The starting design is a 63-residue minibinder that lays its second and third helices against a transglutaminase-like domain-containing protein from Bacteria candidate phyla.

Target sequence: MKINFEEDGDTYLSPMIVLEQGICHCAEGAILAALALRVNGWPPLLMDLKTNKNDVDHVVAVFQRFGKWGAISKTNHAVLRYREPIYDSPRELAMSYFHEYFDDRGRKNLRSFSRPLNLKIFDHRGWMTTRKEVDYIPEYLDKIKHFSILTKQQIRNLRKADQIEIAAGKLVEWERGHRERIFGDKIKNKLNF

Starting binder: MTKEEADELIKKAQEIAEKAGPNSPEGIRAYGQIVIIKLTSGGELSEEDRKLLIKFLDFLAKQ

Computed backbone of the complex, before any changes:
Amino acid sequence: MKINFEEDGDTYLSPMIVLEQGICHCAEGAILAALALRVNGWPPLLMDLKTNKNDVDHVVAVFQRFGKWGAISKTNHAVLRYREPIYDSPRELAMSYFHEYFDDRGRKNLRSFSRPLNLKIFDHRGWMTTRKEVDYIPEYLDKIKHFSILTKQQIRNLRKADQIEIAAGKLVEWERGHRERIFGDKIKNKLNF
Amino acid sequence: MTKEEADELIKKAQEIAEKAGPNSPEGIRAYGQIVIIKLTSGGELSEEDRKLLIKFLDFLAKQ
């Protein structure tokens, strides 16, 4: 399952332009959250959660408090958008998403997570205010080191999510342009056979 | 951005927040723009500016 259903018109707007327009996609929301962390005195860190090659990656802003990791992400799913800072490591934090990452058929698809990336390296490009797209951020994030969470044997033995878990994963909060996610999916699935 | 450009953008964002209401979605976004301008132009952040994270969480939750 894709954890984010905001794929139409994939844009990579800076936080300034996101606030101007009042809508954002997954990566844009994470970048905005990283800026909010920076405003509060934390480094502007992102972490990539990478699925198998059949799905779109998910980006979260991450932070430490009291020596523990937490996260802020934008998602339309009922999955929690805030991870309390209770995790000992980036790996433990990434694993907190594992059972919620599956495709339409319940196939669990989270595979790896990146090292945290400090967006300060892009300050010289004006990533917070530019009117140019900041697609170089997710592009770079995709290239940095990722750590596998599963062995090949574990992947071969993954159980599909139960039907009630799949149904829960389809519960999403709608914005304009995403009306198909809860009830439209059922109609489209019937029509698309 | 120049200081003059920053001051003009802040003024415009303040007008938007005033017209829309400071707790409206548009007002909250306008305050966020002011904070970004301050952060990137060497301006000083107030304690209210630092509460921006909560407002951004609310904004993200509505997307």

All structures and binding effects described here are computed, not measured.

On binder helix 2, Ile36 rests against target Pro15, Met16, Leu35 and Met128, while Arg29 hydrogen-bonds to the backbone of target Leu19. On helix 3, Phe56 covers target Leu19, Leu32, Leu35 and Ala36, and Arg50 bonds to the backbone of target Val39. Below, residues belong to the binder unless marked as the target's.

## Mutant 1

Ala13Leu + Leu39Phe + Ile54Phe + Ala61Tyr is predicted to be beneficial and becomes the working design. Leu39 met only target Arg38, whereas Phe39, in a shifted pose, adds target Leu35, Val39 and Met128. Position 54 gains steady contact with target Ala36, Leu37, Asn40 and Ile72, and Tyr61 bonds to the backbone of target Lys74. Leu13 stays outside the interface. The rings probably reach surface that smaller residues missed, although none can be credited alone.

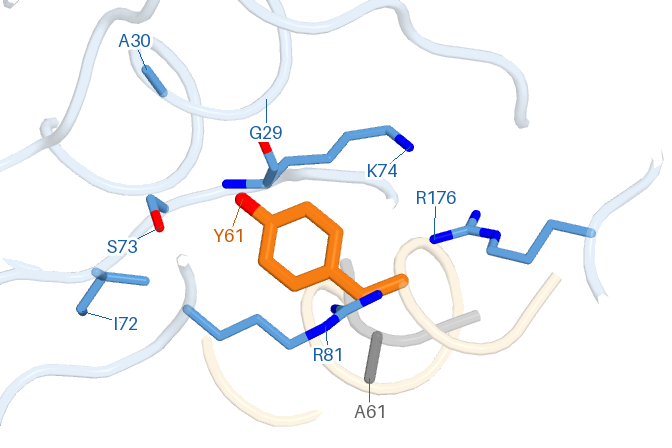
Ala61Tyr, with the old side chain gray, the new one orange, and target residues including Ile72 and Lys74 blue. Only one of the repeated predictions is pictured each time, with dashes for its possible hydrogen bonds; only those that persist from model to model count as bonds in the text.

## Mutant 2

Predicted affinity is much lower for Arg50Ile + Tyr61Gln. The hydrogen bonds to target Val39, Asn40 and Lys74 disappear, and a new bond from the Gln61 backbone to target Arg81 apparently cannot compensate.

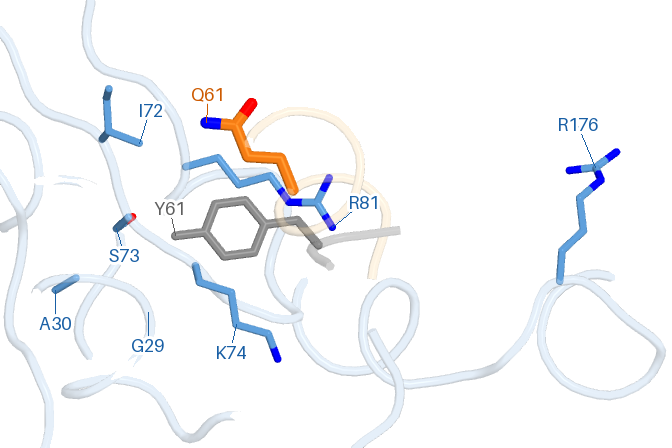
Tyr61Gln beside target Lys74 and Arg81.

## Mutant 3

Gln33Leu + Ile36Tyr + Thr40Tyr + Tyr61Asn is predicted to be strongly deleterious. No reliable pose emerges, so it is only a conjecture that the tyrosines crowd target Met16 and Met128, where Ile36 and Thr40 sat.

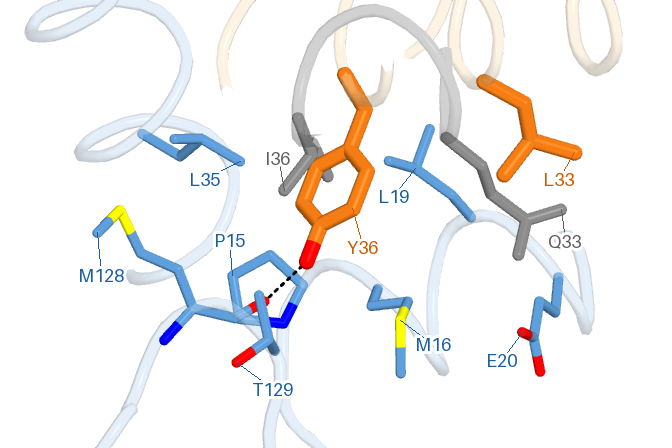
Ile36Tyr and Gln33Leu near target Met16 and Leu19.

## Mutant 4

Gln33Pro + Phe39Asn sharply lowers predicted affinity and leaves the binder's placement uncertain. Proline may disrupt helix 2, and polar asparagine seems ill suited to target Leu35, Val39 and Met128, which Phe39 covered.

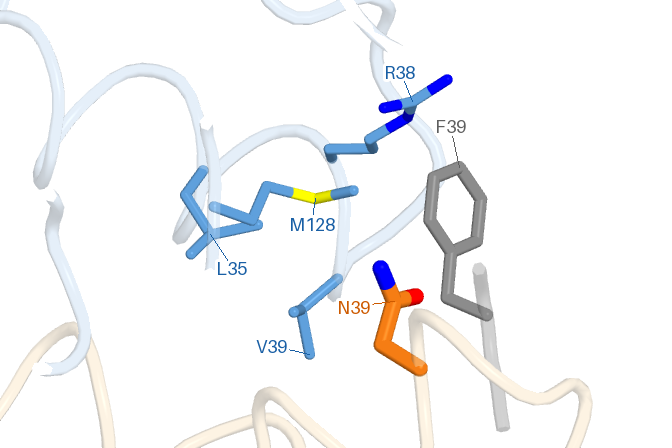
Phe39Asn with target Leu35, Arg38, Val39 and Met128.

## Mutant 5

For Gly32Arg + Ile37Met, the prediction is strongly deleterious, with no dependable pose. Gly32 grazed target Leu19, so arginine may lack room there, although disturbing the contact of Ile37 with target Met16 could also matter.

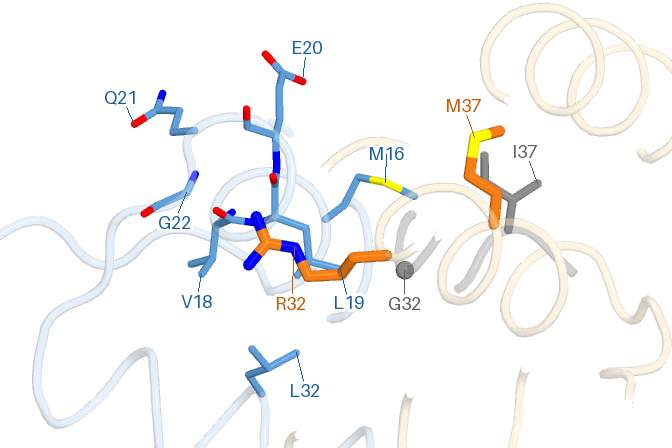
Gly32Arg and Ile37Met laid onto the earlier pose, near target Met16 and Leu19.

## Mutant 6

Arg29Tyr + Ile36Leu + Leu45Lys + Gln63Ser has far lower predicted affinity and cannot be placed with confidence. Leu45 and Gln63 were peripheral, so the likelier causes are the losses of Arg29 and Ile36, which both engaged target Leu19.

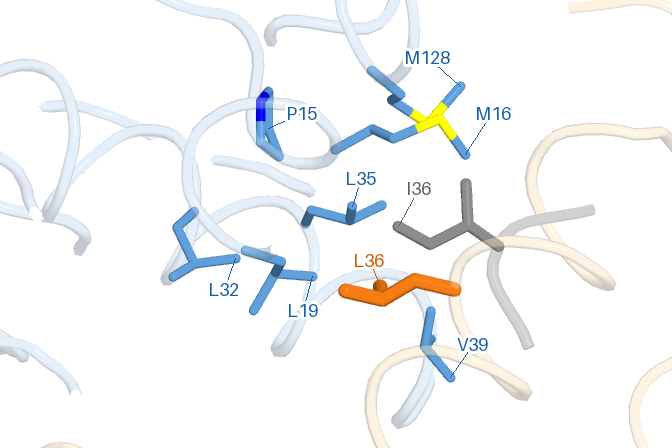
Ile36Leu among target Pro15, Met16, Leu19 and Leu35.

## Mutant 7

Arg29Ile + Phe54Leu + Phe56Tyr + Leu57Phe is predicted to be deleterious. As the pose shifts, Phe57 gains target Ile72 and Lys74, but Leu54 gives up target Leu37 and Ile72, and Tyr56 leaves target Leu32. The bonds to the target backbone at Leu19 and Lys74 also break, and these losses seem to outweigh the new packing.

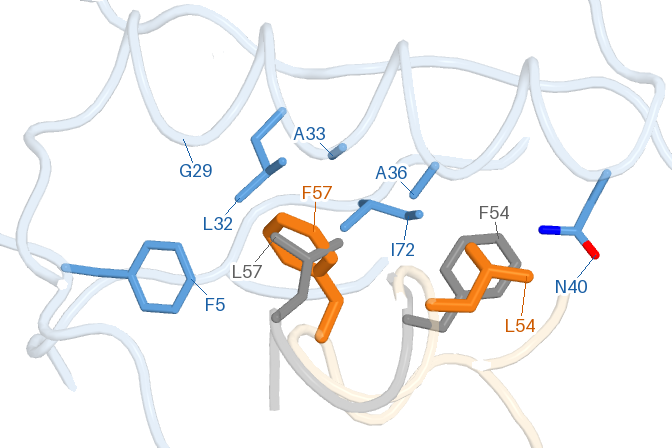
Leu57Phe and Phe54Leu near target Leu32, Ala36 and Ile72.

## Mutant 8

With Arg29Trp + Thr40Leu + Arg50Lys + Leu53Arg, predicted affinity is much lower. Trp29 retains the bond to target Leu19, and Arg53 takes over the hydrogen bonds of Arg50. However, the binder shifts, and both position 53 and Phe39 lose target Leu35, suggesting that these bonds cannot substitute for nonpolar fit.

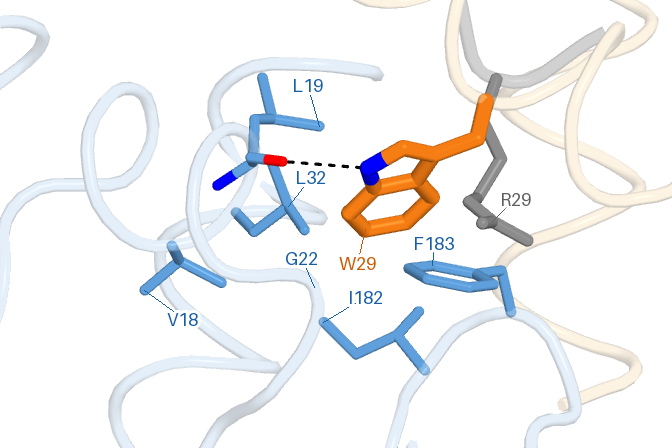
Arg29Trp near target Leu19 and Leu32, with the old binder laid onto the new pose.

## Mutant 9

Predicted affinity is higher for Asn23Asp + Phe59Gln, which becomes the working design. Neither position contacts the target steadily before or after, so their contacts do not explain the gain. Elsewhere, Val35, Leu53 and Phe56 pick up target Val39, Leu32 and Val18, respectively, perhaps reflecting closer seating.

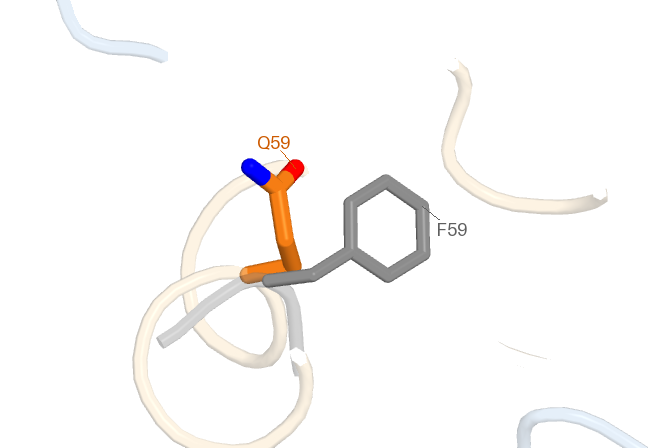
Phe59Gln, with no target residue near enough to draw.

## Mutant 10

Arg29Tyr + Arg50Glu + Leu53Val + Phe56Leu is predicted to be severely deleterious. Both arginine bonds to the target backbone vanish, and the smaller Val53 and Leu56 no longer reach target Leu32. Polar anchoring and hydrophobic coverage probably suffer together.

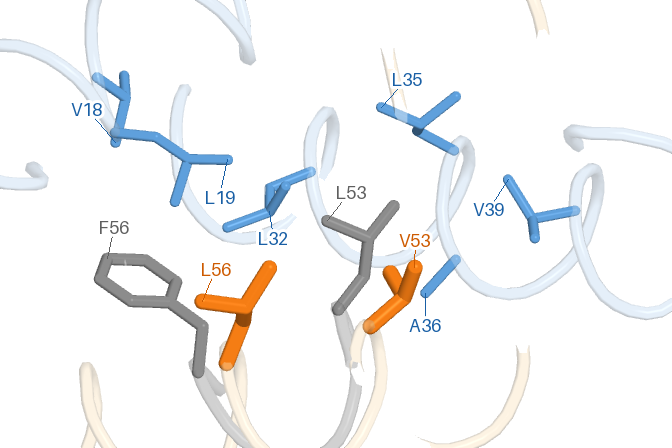
Leu53Val and Phe56Leu near target Leu19, Leu32 and Ala36.

## Mutant 11

Gln33Lys + Ile36Ala + Phe39Leu + Tyr61Ala greatly lowers predicted affinity. The binder adopts a different pose, with position 36 moving from around target Met16 to target Ala36 and Val39. Trimming large side chains plausibly removes the shape that specified its orientation.

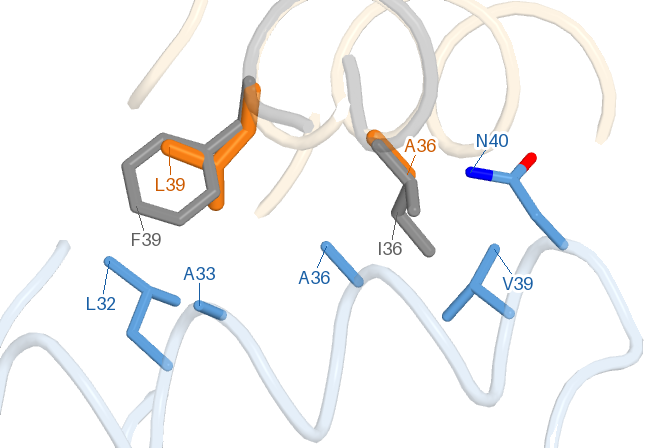
Ile36Ala and Phe39Leu near target Ala36 and Val39, with the old binder laid onto the new pose.

## Mutant 12

For Arg29Glu + Phe39Asn + Phe54His + Leu57Ile, predicted affinity is far lower, and no trustworthy pose results. Glutamate cannot donate the bond Arg29 made to target Leu19, and the more polar residues at 39 and 54 presumably suit target Leu35 and Leu37 poorly.

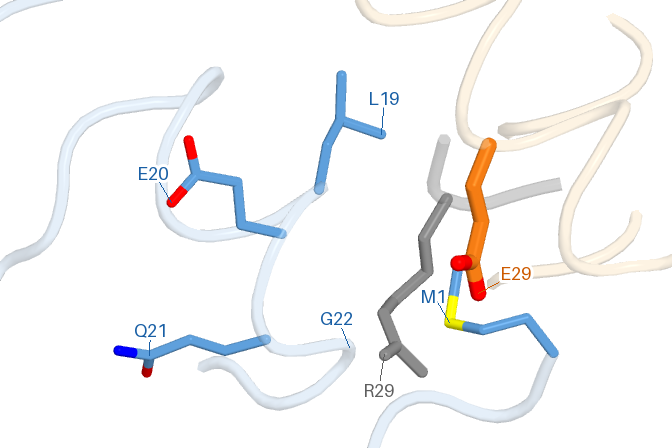
Arg29Glu beside target Leu19, Glu20 and Gly22.

## Mutant 13

Ile36Ser + Phe39Leu + Leu57Val + Tyr61Leu is predicted to be highly deleterious. Ser36 bonds to the backbone of target Met16 but abandons target Pro15 and Leu35. In the shifted pose, Leu39 only skims the surface and Arg29 disengages, so the new bond appears a poor exchange.

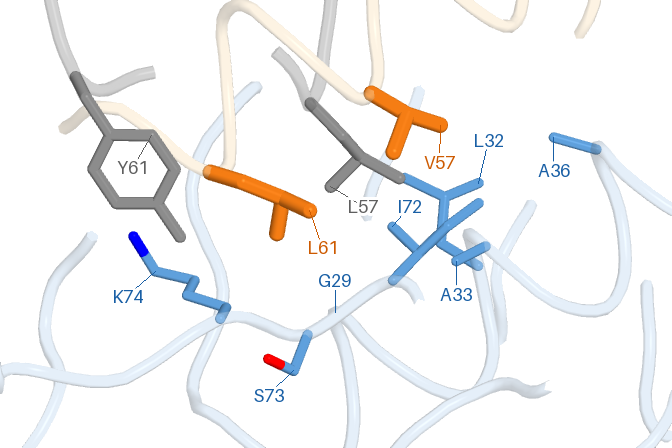
Tyr61Leu and Leu57Val near target Leu32 and Lys74, with the old binder laid onto the new pose.

## Mutant 14

Arg29Met + Phe54Met + Tyr61Leu + Gln63Glu lowers predicted affinity. Met29 and Leu61 still touch target Leu19 and Lys74, respectively, but lose the hydrogen bonds to them, which probably contributes. Met54 keeps only target Ala36, and Glu63 makes marginal contact.

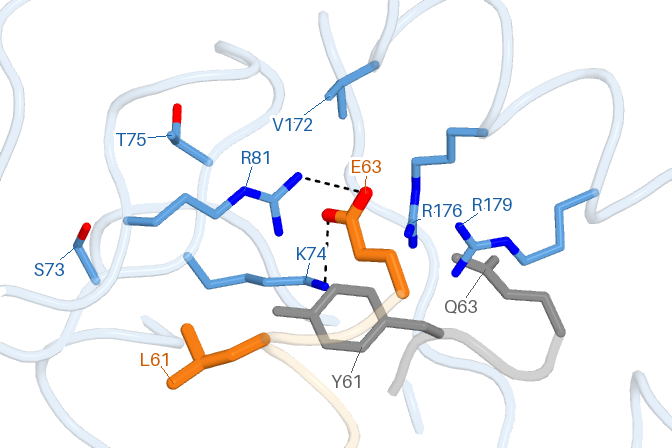
Tyr61Leu and Gln63Glu near target Lys74 and Arg81, with the old binder laid onto the new pose.

## Mutant 15

The prediction for Ile36Met + Ile37Glu is strongly deleterious. Met36 trades target Pro15 for target Met128, Glu37 largely withdraws from target Met16, and Arg29 loses its hydrogen bond. A charge beside nonpolar surface, the loss of isoleucine's branched shape, or both may be responsible.

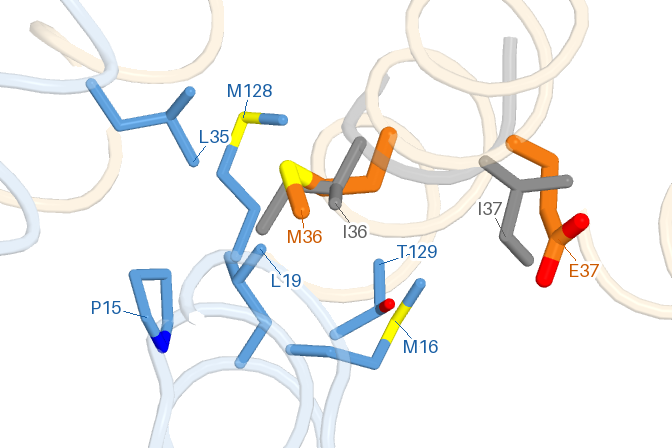
Ile36Met and Ile37Glu near target Pro15, Met16 and Met128.

## What the predictions favor

The best design overall is mutant 9, carrying Ala13Leu + Asn23Asp + Leu39Phe + Ile54Phe + Phe59Gln + Ala61Tyr. Its predicted affinity is higher than that of the starting design, and its interface is confidently modelled.

Final binder: MTKEEADELIKKLQEIAEKAGPDSPEGIRAYGQIVIIKFTSGGELSEEDRKLLFKFLDQLYKQ

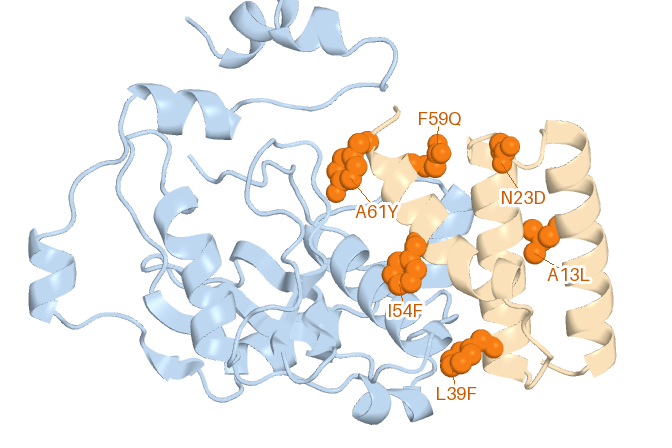
The final complex, with the target pale blue, the binder pale orange, and side chains that differ from the start as orange spheres.

The predictions favor a hydrophobic center: Ile36 and Ile37 on target Met16, Phe39 against target Leu35 and Met128, Phe54 reaching target Leu37 and Ile72, and Leu53, Phe56 and Leu57 around target Leu32. Around this center they favor long hydrogen-bond donors, with Arg29, Arg50 and Tyr61 engaging the target backbone at Leu19, Val39 and Lys74, respectively.

Because replacements always come in groups, each preference is an inference. Taken together, the predictions argue against replacing Ile36, shrinking the interface aromatics, removing those donors, putting charge at 37 or 53, and introducing bulk at 32 or proline into helix 2.